# Nanobody mutations against a bacterial cysteine methyltransferase

The target, a bacterial cysteine methyltransferase or one domain of it: MTTRKEATAACLDFGLCYEDYPFHDVNWTVMRHNGTGKTFALIYEHRGNMCINLKLPPQKCAWLQQNYAQITPGYHMNKRHWVTVILDGTLPDEFIVSLIGESYDLTNK

The starting nanobody binder, numbered sequentially: EVQLVESGGGLVQAGGSLRLSCVASGIDISGSTAAWYRQPPGNERDWVATIWRSITVYADSVKGRFTVSRDNAKNTLYLQMNSLEPEDTATYYCWDASSDIWGQGTLVTVSS

Modelled complex:
Amino acid sequence: MTTRKEATAACLDFGLCYEDYPFHDVNWTVMRHNGTGKTFALIYEHRGNMCINLKLPPQKCAWLQQNYAQITPGYHMNKRHWVTVILDGTLPDEFIVSLIGESYDLTNK
Amino acid sequence: EVQLVESGGGLVQAGGSLRLSCVASGIDISGSTAAWYRQPPGNERDWVATIWRSITVYADSVKGRFTVSRDNAKNTLYLQMNSLEPEDTATYYCWDASSDIWGQGTLVTVSS
Repeated sequence: MTTRKEATAACLDFGLCYEDYPFHDVNWTVMRHNGTGKTFALIYEHRGNMCINLKLPPQKCAWLQQNYAQITPGYHMNKRHWVTVILDGTLPDEFIVSLIGESYDLTNK
Repeated sequence: EVQLVESGGGLVQAGGSLRLSCVASGIDISGSTAAWYRQPPGNERDWVATIWRSITVYADSVKGRFTVSRDNAKNTLYLQMNSLEPEDTATYYCWDASSDIWGQGTLVTVSS
């Protein structure tokens, strides 16, 4: 998974959600829950890579950042609760999808 | 009202097996992302395994030895732990993403 199209499609497959472009900079695709409008993913290009920001438990955020070079503190987000996943093709798609699902469920009140 | 209760922990010799259970009440765990974490003595809580629908993912340290599964009829999450090593010694916690609720934990001690 390396492209905006792939990441957006993976998010949409969870259902009951939509892509939104709330910023003047259209580089930021924001994935939101229907009804509540809560954000569960942000997809953007940064320094030549597609990136996705996801909300996870703080314990998992810390653990992932220690164990994966491609996972860094959430860019422009609360860094205790959000990570940035660099979509450079080195992480398995199933692993990335599991993180999206975690964020989706965590933000779906 | 929403509760997760882990059980099945105990003392086991290296090379042995245990099956942990996490019984959920007040929520339907089948429709959610659920995970196992563990906290080794004196350390932070580490991610172990996640299940979402039919997708399972594992931390590298447990891959091939641990299997996460669930029984939707019993509203129960399982962790089958095989080929246990002393470094697997920890309190194991069940977590549900939709409720953001943790269980109280079950202690696993692996002796050499």

All structures and binding outcomes here are predictions, with no measured affinities behind them.

## Round 1: T33V, I55L, D100V

Q: How do T33V in the binder's CDR1, I55L in CDR2 and D100V in CDR3 fare together?

A: The calculation disfavors them, and the starting design remains the running best. Binder T33 hydrogen-bonds to target D105 and the backbone of G101, I55 grazes target E94 and V97, and D100 rests against target L106. The variant cannot be placed reliably. Valine lacks threonine's hydroxyl, a plausible cost, but no single mutation can be blamed.

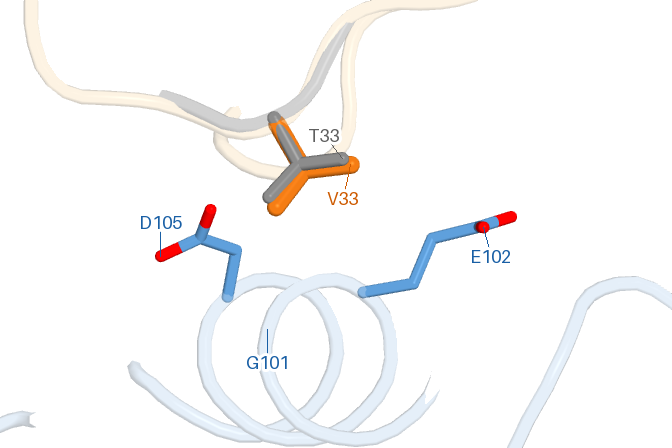
T33V overlaid on the earlier pose near target G101, E102 and D105, with the old side chain gray, the new one orange and target residues blue. These views use one predicted model apiece and draw its polar contacts as dashes; the text follows the consensus of the predictions, so the two can differ.

## Round 2: V57T

Q: What does V57T in CDR2 do?

A: It scores above the start and becomes the running best. Binder V57 lies against target F95 and S98, whereas the similarly shaped but more polar threonine keeps only F95. In the binder's framework, Y37 gains target Q59, while D46 loses target W63 and W47 loses target F95. These shifts do not clearly explain the gain.

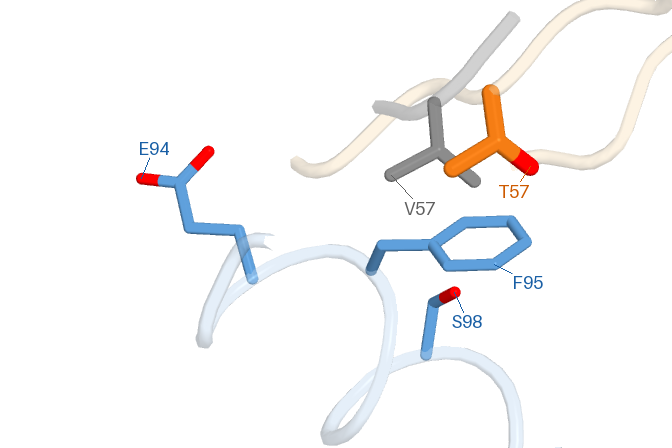
V57T beside target E94, F95 and S98.

## Round 3: T33N

Q: How does asparagine compare with threonine at binder position 33?

A: T33N scores far below the running best. Threonine sits against target E102 and hydrogen-bonds to D105 through both side chain and backbone. Asparagine can also form hydrogen bonds, yet yields no dependable binding mode, suggesting that size and geometry matter as well as polarity.

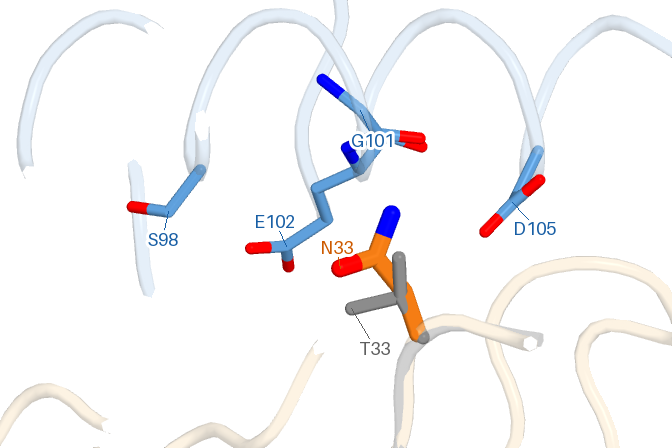
T33N overlaid on the earlier pose near target S98, G101, E102 and D105.

## Round 4: D100P

Q: What follows from D100P in CDR3?

A: The calculation strongly disfavors it. Binder D100 leans on target L106, and with proline the complex becomes uncertain. Proline restricts the backbone and removes a charge, either of which could unsettle the loop.

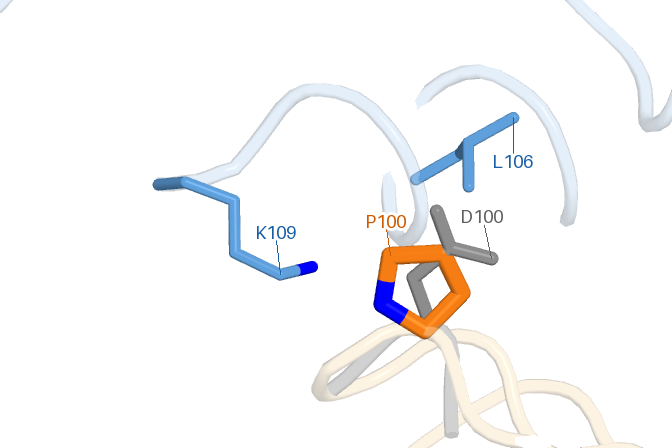
D100P near target L106 and K109.

## Round 5: T50L

Q: How is T50L in CDR2 judged?

A: It scores far below the running best. Binder T50 hydrogen-bonds to target K60, while the leucine variant finds no convincing placement. Leucine's side chain cannot accept that bond, which probably leaves the lysine without a polar partner.

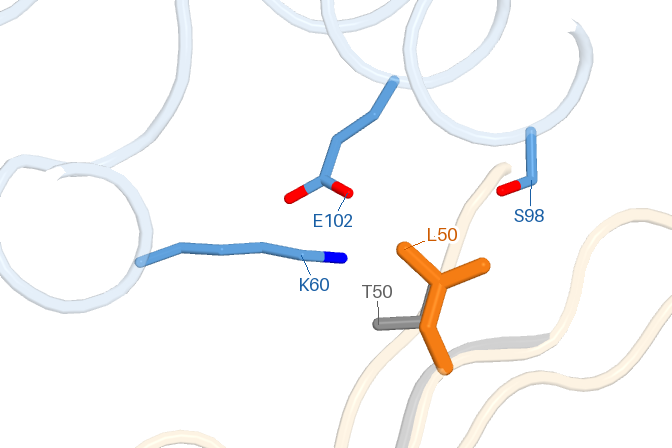
T50L overlaid on the earlier pose near target K60, S98 and E102.

## Round 6: W52L

Q: What happens with W52L in CDR2?

A: The calculation strongly favors it, and it joins V57T in the running best. Tryptophan contacts target F14 and V97; leucine keeps F14 and trades V97 for G101. Binder D46 and W47 also regain target W63 and F95, respectively. A smaller hydrophobic group may fit more snugly against the helix at G101, which has no side chain, letting the framework settle.

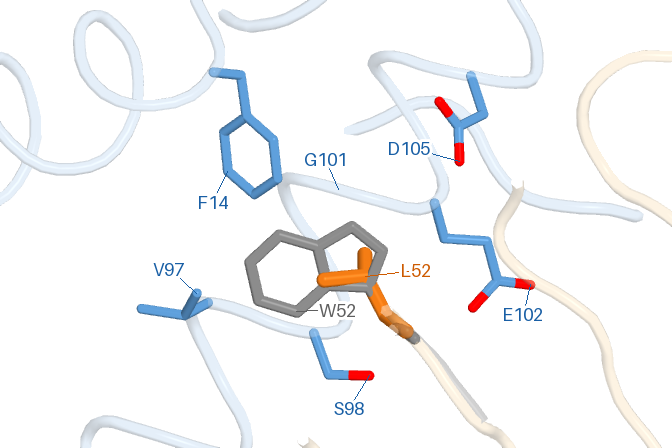
W52L among target F14, V97, S98, G101, E102 and D105.

## Round 7: D28T

Q: Where does D28T in CDR1 land?

A: It scores about level with the running best and is not kept. Neither side chain makes lasting contact with the target, so the lost charge seems unimportant.

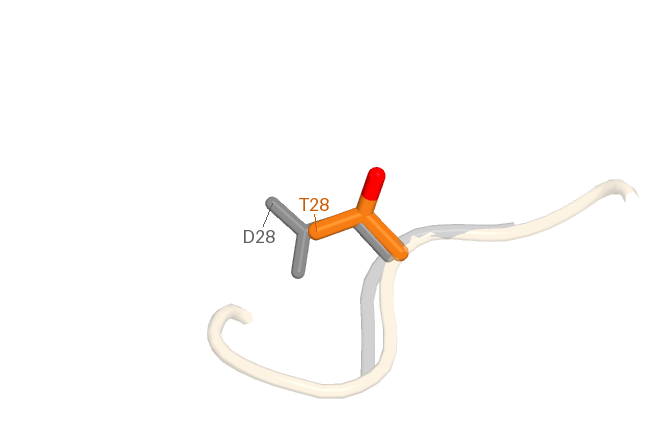
D28T, with no target residue close enough to draw.

## Round 8: L52R

Q: What is the effect of L52R in CDR2?

A: This mutation falls far below the running best. Leucine nestles against target F14 and G101, but arginine leaves the binder's position unresolved. Despite the acidic target E102 and D105 nearby, this spot appears to prefer a compact nonpolar group to a long charged one.

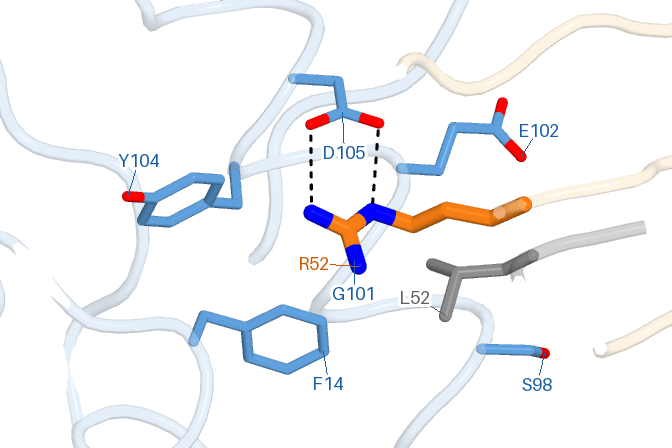
L52R among target F14, S98, G101, E102, Y104 and D105.

## Round 9: S32F, T33N, A97N

Q: How do S32F and T33N in CDR1 perform with A97N in CDR3?

A: The set is heavily disfavored, and no reliable complex emerges. Before the change, binder S32 brushes target D105, T33 hydrogen-bonds to it, and A97 lightly meets target E102, D105, L106 and K109. T33N is damaging alone in round 3 and could suffice here, so the other mutations cannot be judged.

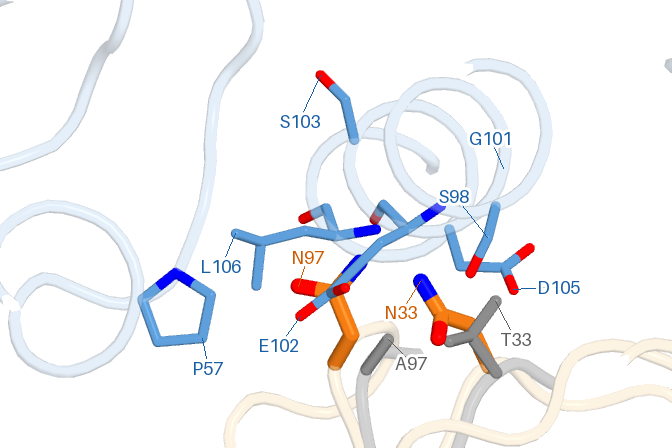
T33N and A97N overlaid on the earlier pose near target P57, S98, G101, E102, S103, D105 and L106.

## Round 10: D28S

Q: What does serine do at binder position 28?

A: The calculation barely distinguishes D28S from the running best, so D28 stays. Like aspartate and threonine, serine has no persistent target partner here, consistent with a position outside the interface.

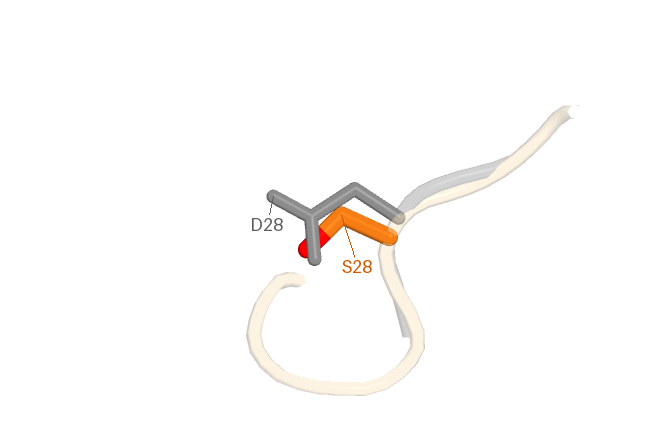
D28S, with no target residue near enough to show.

## Round 11: T33I

Q: How does T33I in CDR1 compare with the running best?

A: It scores far lower, with no trustworthy binding mode. Isoleucine branches like threonine but is larger and lacks the hydroxyl that bonds to target D105. Together with T33N, this suggests that the site beside target E102 and D105 needs both small size and a well-placed hydrogen bond donor.

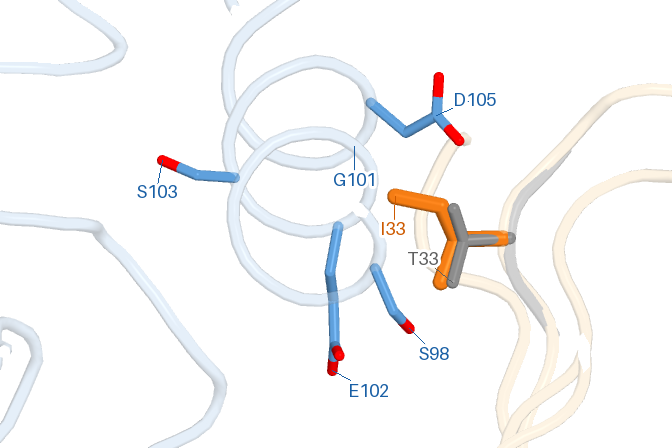
T33I overlaid on the earlier pose near target S98, G101, E102, S103 and D105.

## Round 12: S99K

Q: What comes of S99K in CDR3?

A: It roughly ties with the running best and is not carried forward. Neither serine nor lysine engages the target consistently, so the added charge probably faces solvent. Binder W95 picks up target L106 without a clear benefit.

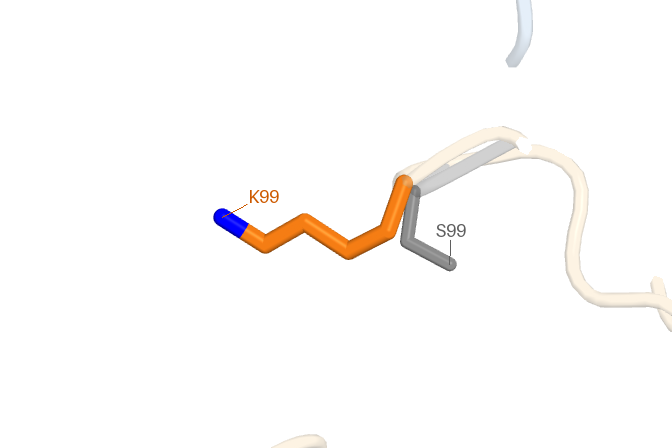
S99K, with no target residue within drawing range.

## Round 13: T50G, S99T, D100E

Q: How does T50G in CDR2 combine with S99T and D100E in CDR3?

A: The calculation strongly disfavors the combination and cannot place it with confidence. Glycine removes the hydroxyl that bonds to target K60, glutamate lengthens the side chain beside target L106, and binder S99 has no regular contact to lose. Losing the K60 bond would echo T50L, though this round does not isolate it.

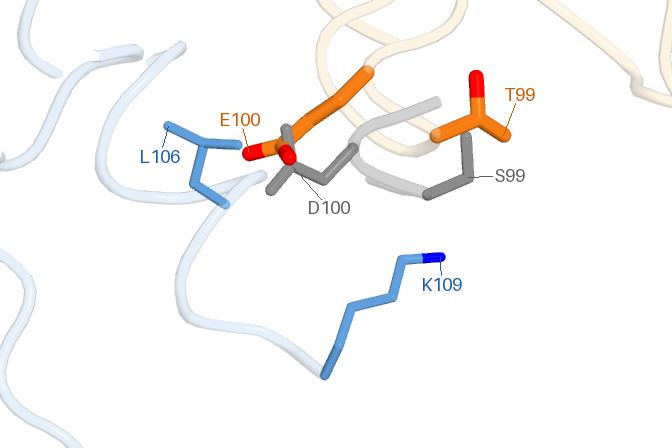
D100E and S99T near target L106 and K109.

## Round 14: S32A

Q: What is the result of S32A in CDR1?

A: It scores far below the running best. Serine and alanine both just graze target D105, so the contacts do not explain the drop. The hydroxyl may help shape the loop that presents binder T33, but that is conjecture.

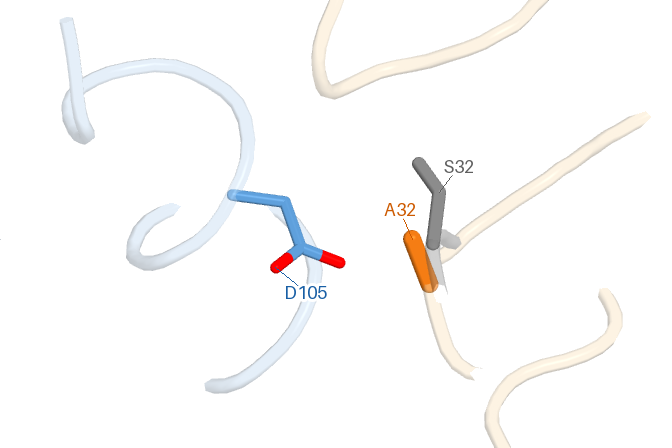
S32A beside target D105.

## Round 15: T33R, L52W, S98Y

Q: How do T33R in CDR1, L52W in CDR2 and S98Y in CDR3 fare?

A: They are strongly disfavored, leaving the arrangement of the complex in doubt. Arginine replaces the threonine bonded to target D105, and tryptophan reverses the favored change beside target F14 and G101. Tyrosine replaces a serine that skims target D105 and K109. Every side chain grows, so crowding is plausible, but their separate effects are unknown.

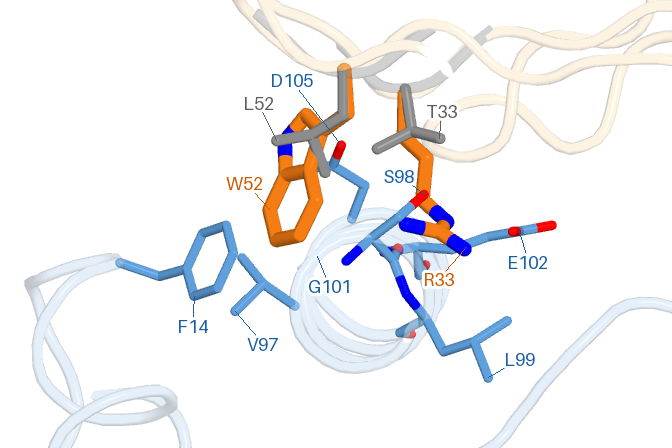
T33R and L52W overlaid on the earlier pose near target F14, V97, S98, L99, G101, E102 and D105.

## Round 16: A34Q, T57V, S98H

Q: What do A34Q in CDR1, T57V in CDR2 and S98H in CDR3 do together?

A: They score above the running best, and all are carried forward. Where binder S98 only skims the target, H98 hydrogen-bonds to the backbone of target N108 and uses its own backbone to bond to K109. Binder position 57 returns to valine, exchanging target F95 for E94 and S98. Position 34 stays out of regular contact.

Elsewhere, binder R53 gains a hydrogen bond to the backbone of target F14, L52 reaches target S98, and Y37 loses target Q59. The new polar links may help, but no mutation earns the credit alone.

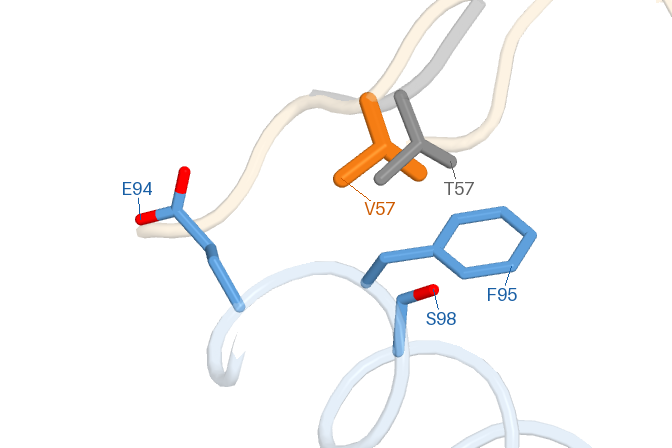
T57V beside target E94, F95 and S98.

## Round 17: T50W, H98Y, S99Q

Q: What happens with T50W in CDR2 plus H98Y and S99Q in CDR3?

A: The variant scores far below the running best and has no reliable placement. Bulky tryptophan replaces the threonine bonded to target K60, and tyrosine replaces the histidine bonded to target N108 and K109. Glutamine replaces a serine that brushes target K109. Disrupting either set of hydrogen bonds could account for the drop.

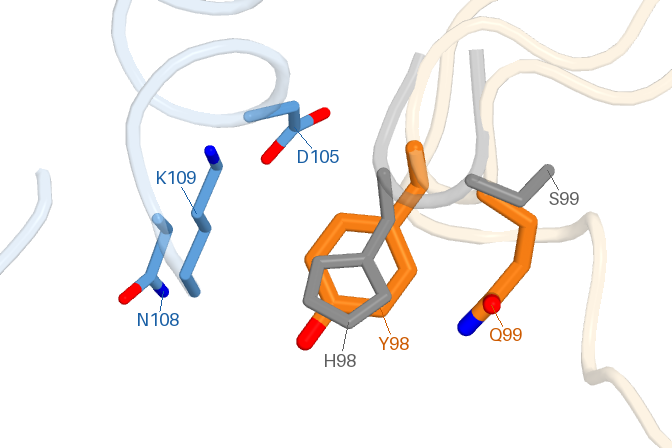
H98Y and S99Q near target D105, N108 and K109.

## The final design

The overall best comes from round 16. It carries A34Q, W52L and S98H, has a confidently modelled interface and scores far above the start.

Its sequence: EVQLVESGGGLVQAGGSLRLSCVASGIDISGSTQAWYRQPPGNERDWVATILRSITVYADSVKGRFTVSRDNAKNTLYLQMNSLEPEDTATYYCWDAHSDIWGQGTLVTVSS

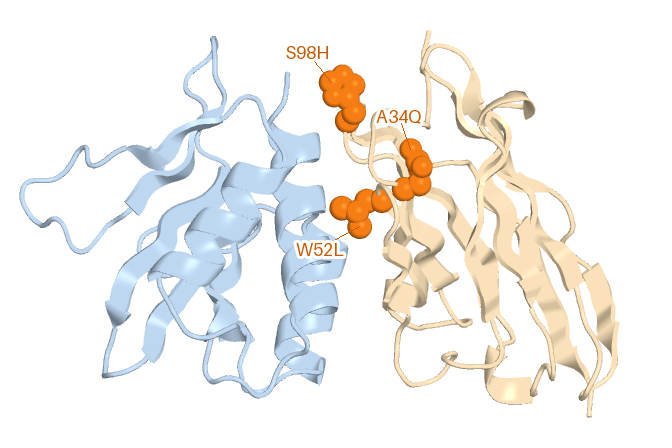
The final complex, with the target pale blue, the binder pale orange and side chains that differ from the start as orange spheres.

## What this target wants

The predictions favor small hydroxyl-bearing side chains at binder positions 33 and 50, where threonines bond to target D105 and K60. At position 52, against target F14 and G101, they prefer compact, nonpolar leucine to tryptophan or arginine. Serine is favored over alanine at 32, for unclear reasons.

The favored design also links binder H98 to the target's N108–K109 loop and R53 to the backbone of target D13 and F14, though neither contribution is isolated. Binder I55 and V57 cover target E94, V97 and S98, with valine and threonine each appearing in a favored design at 57. Binder W95 meets target P57 and E102, and D100 meets target L106. Untested framework residues, including Y37, W47 and W102, lie against target Q59, K60, W63 and F95.

The calculation argues against replacing T33 or T50, putting arginine at 52 or putting proline at 100. The single mutations tried at binder positions 28 and 99 make little predicted difference.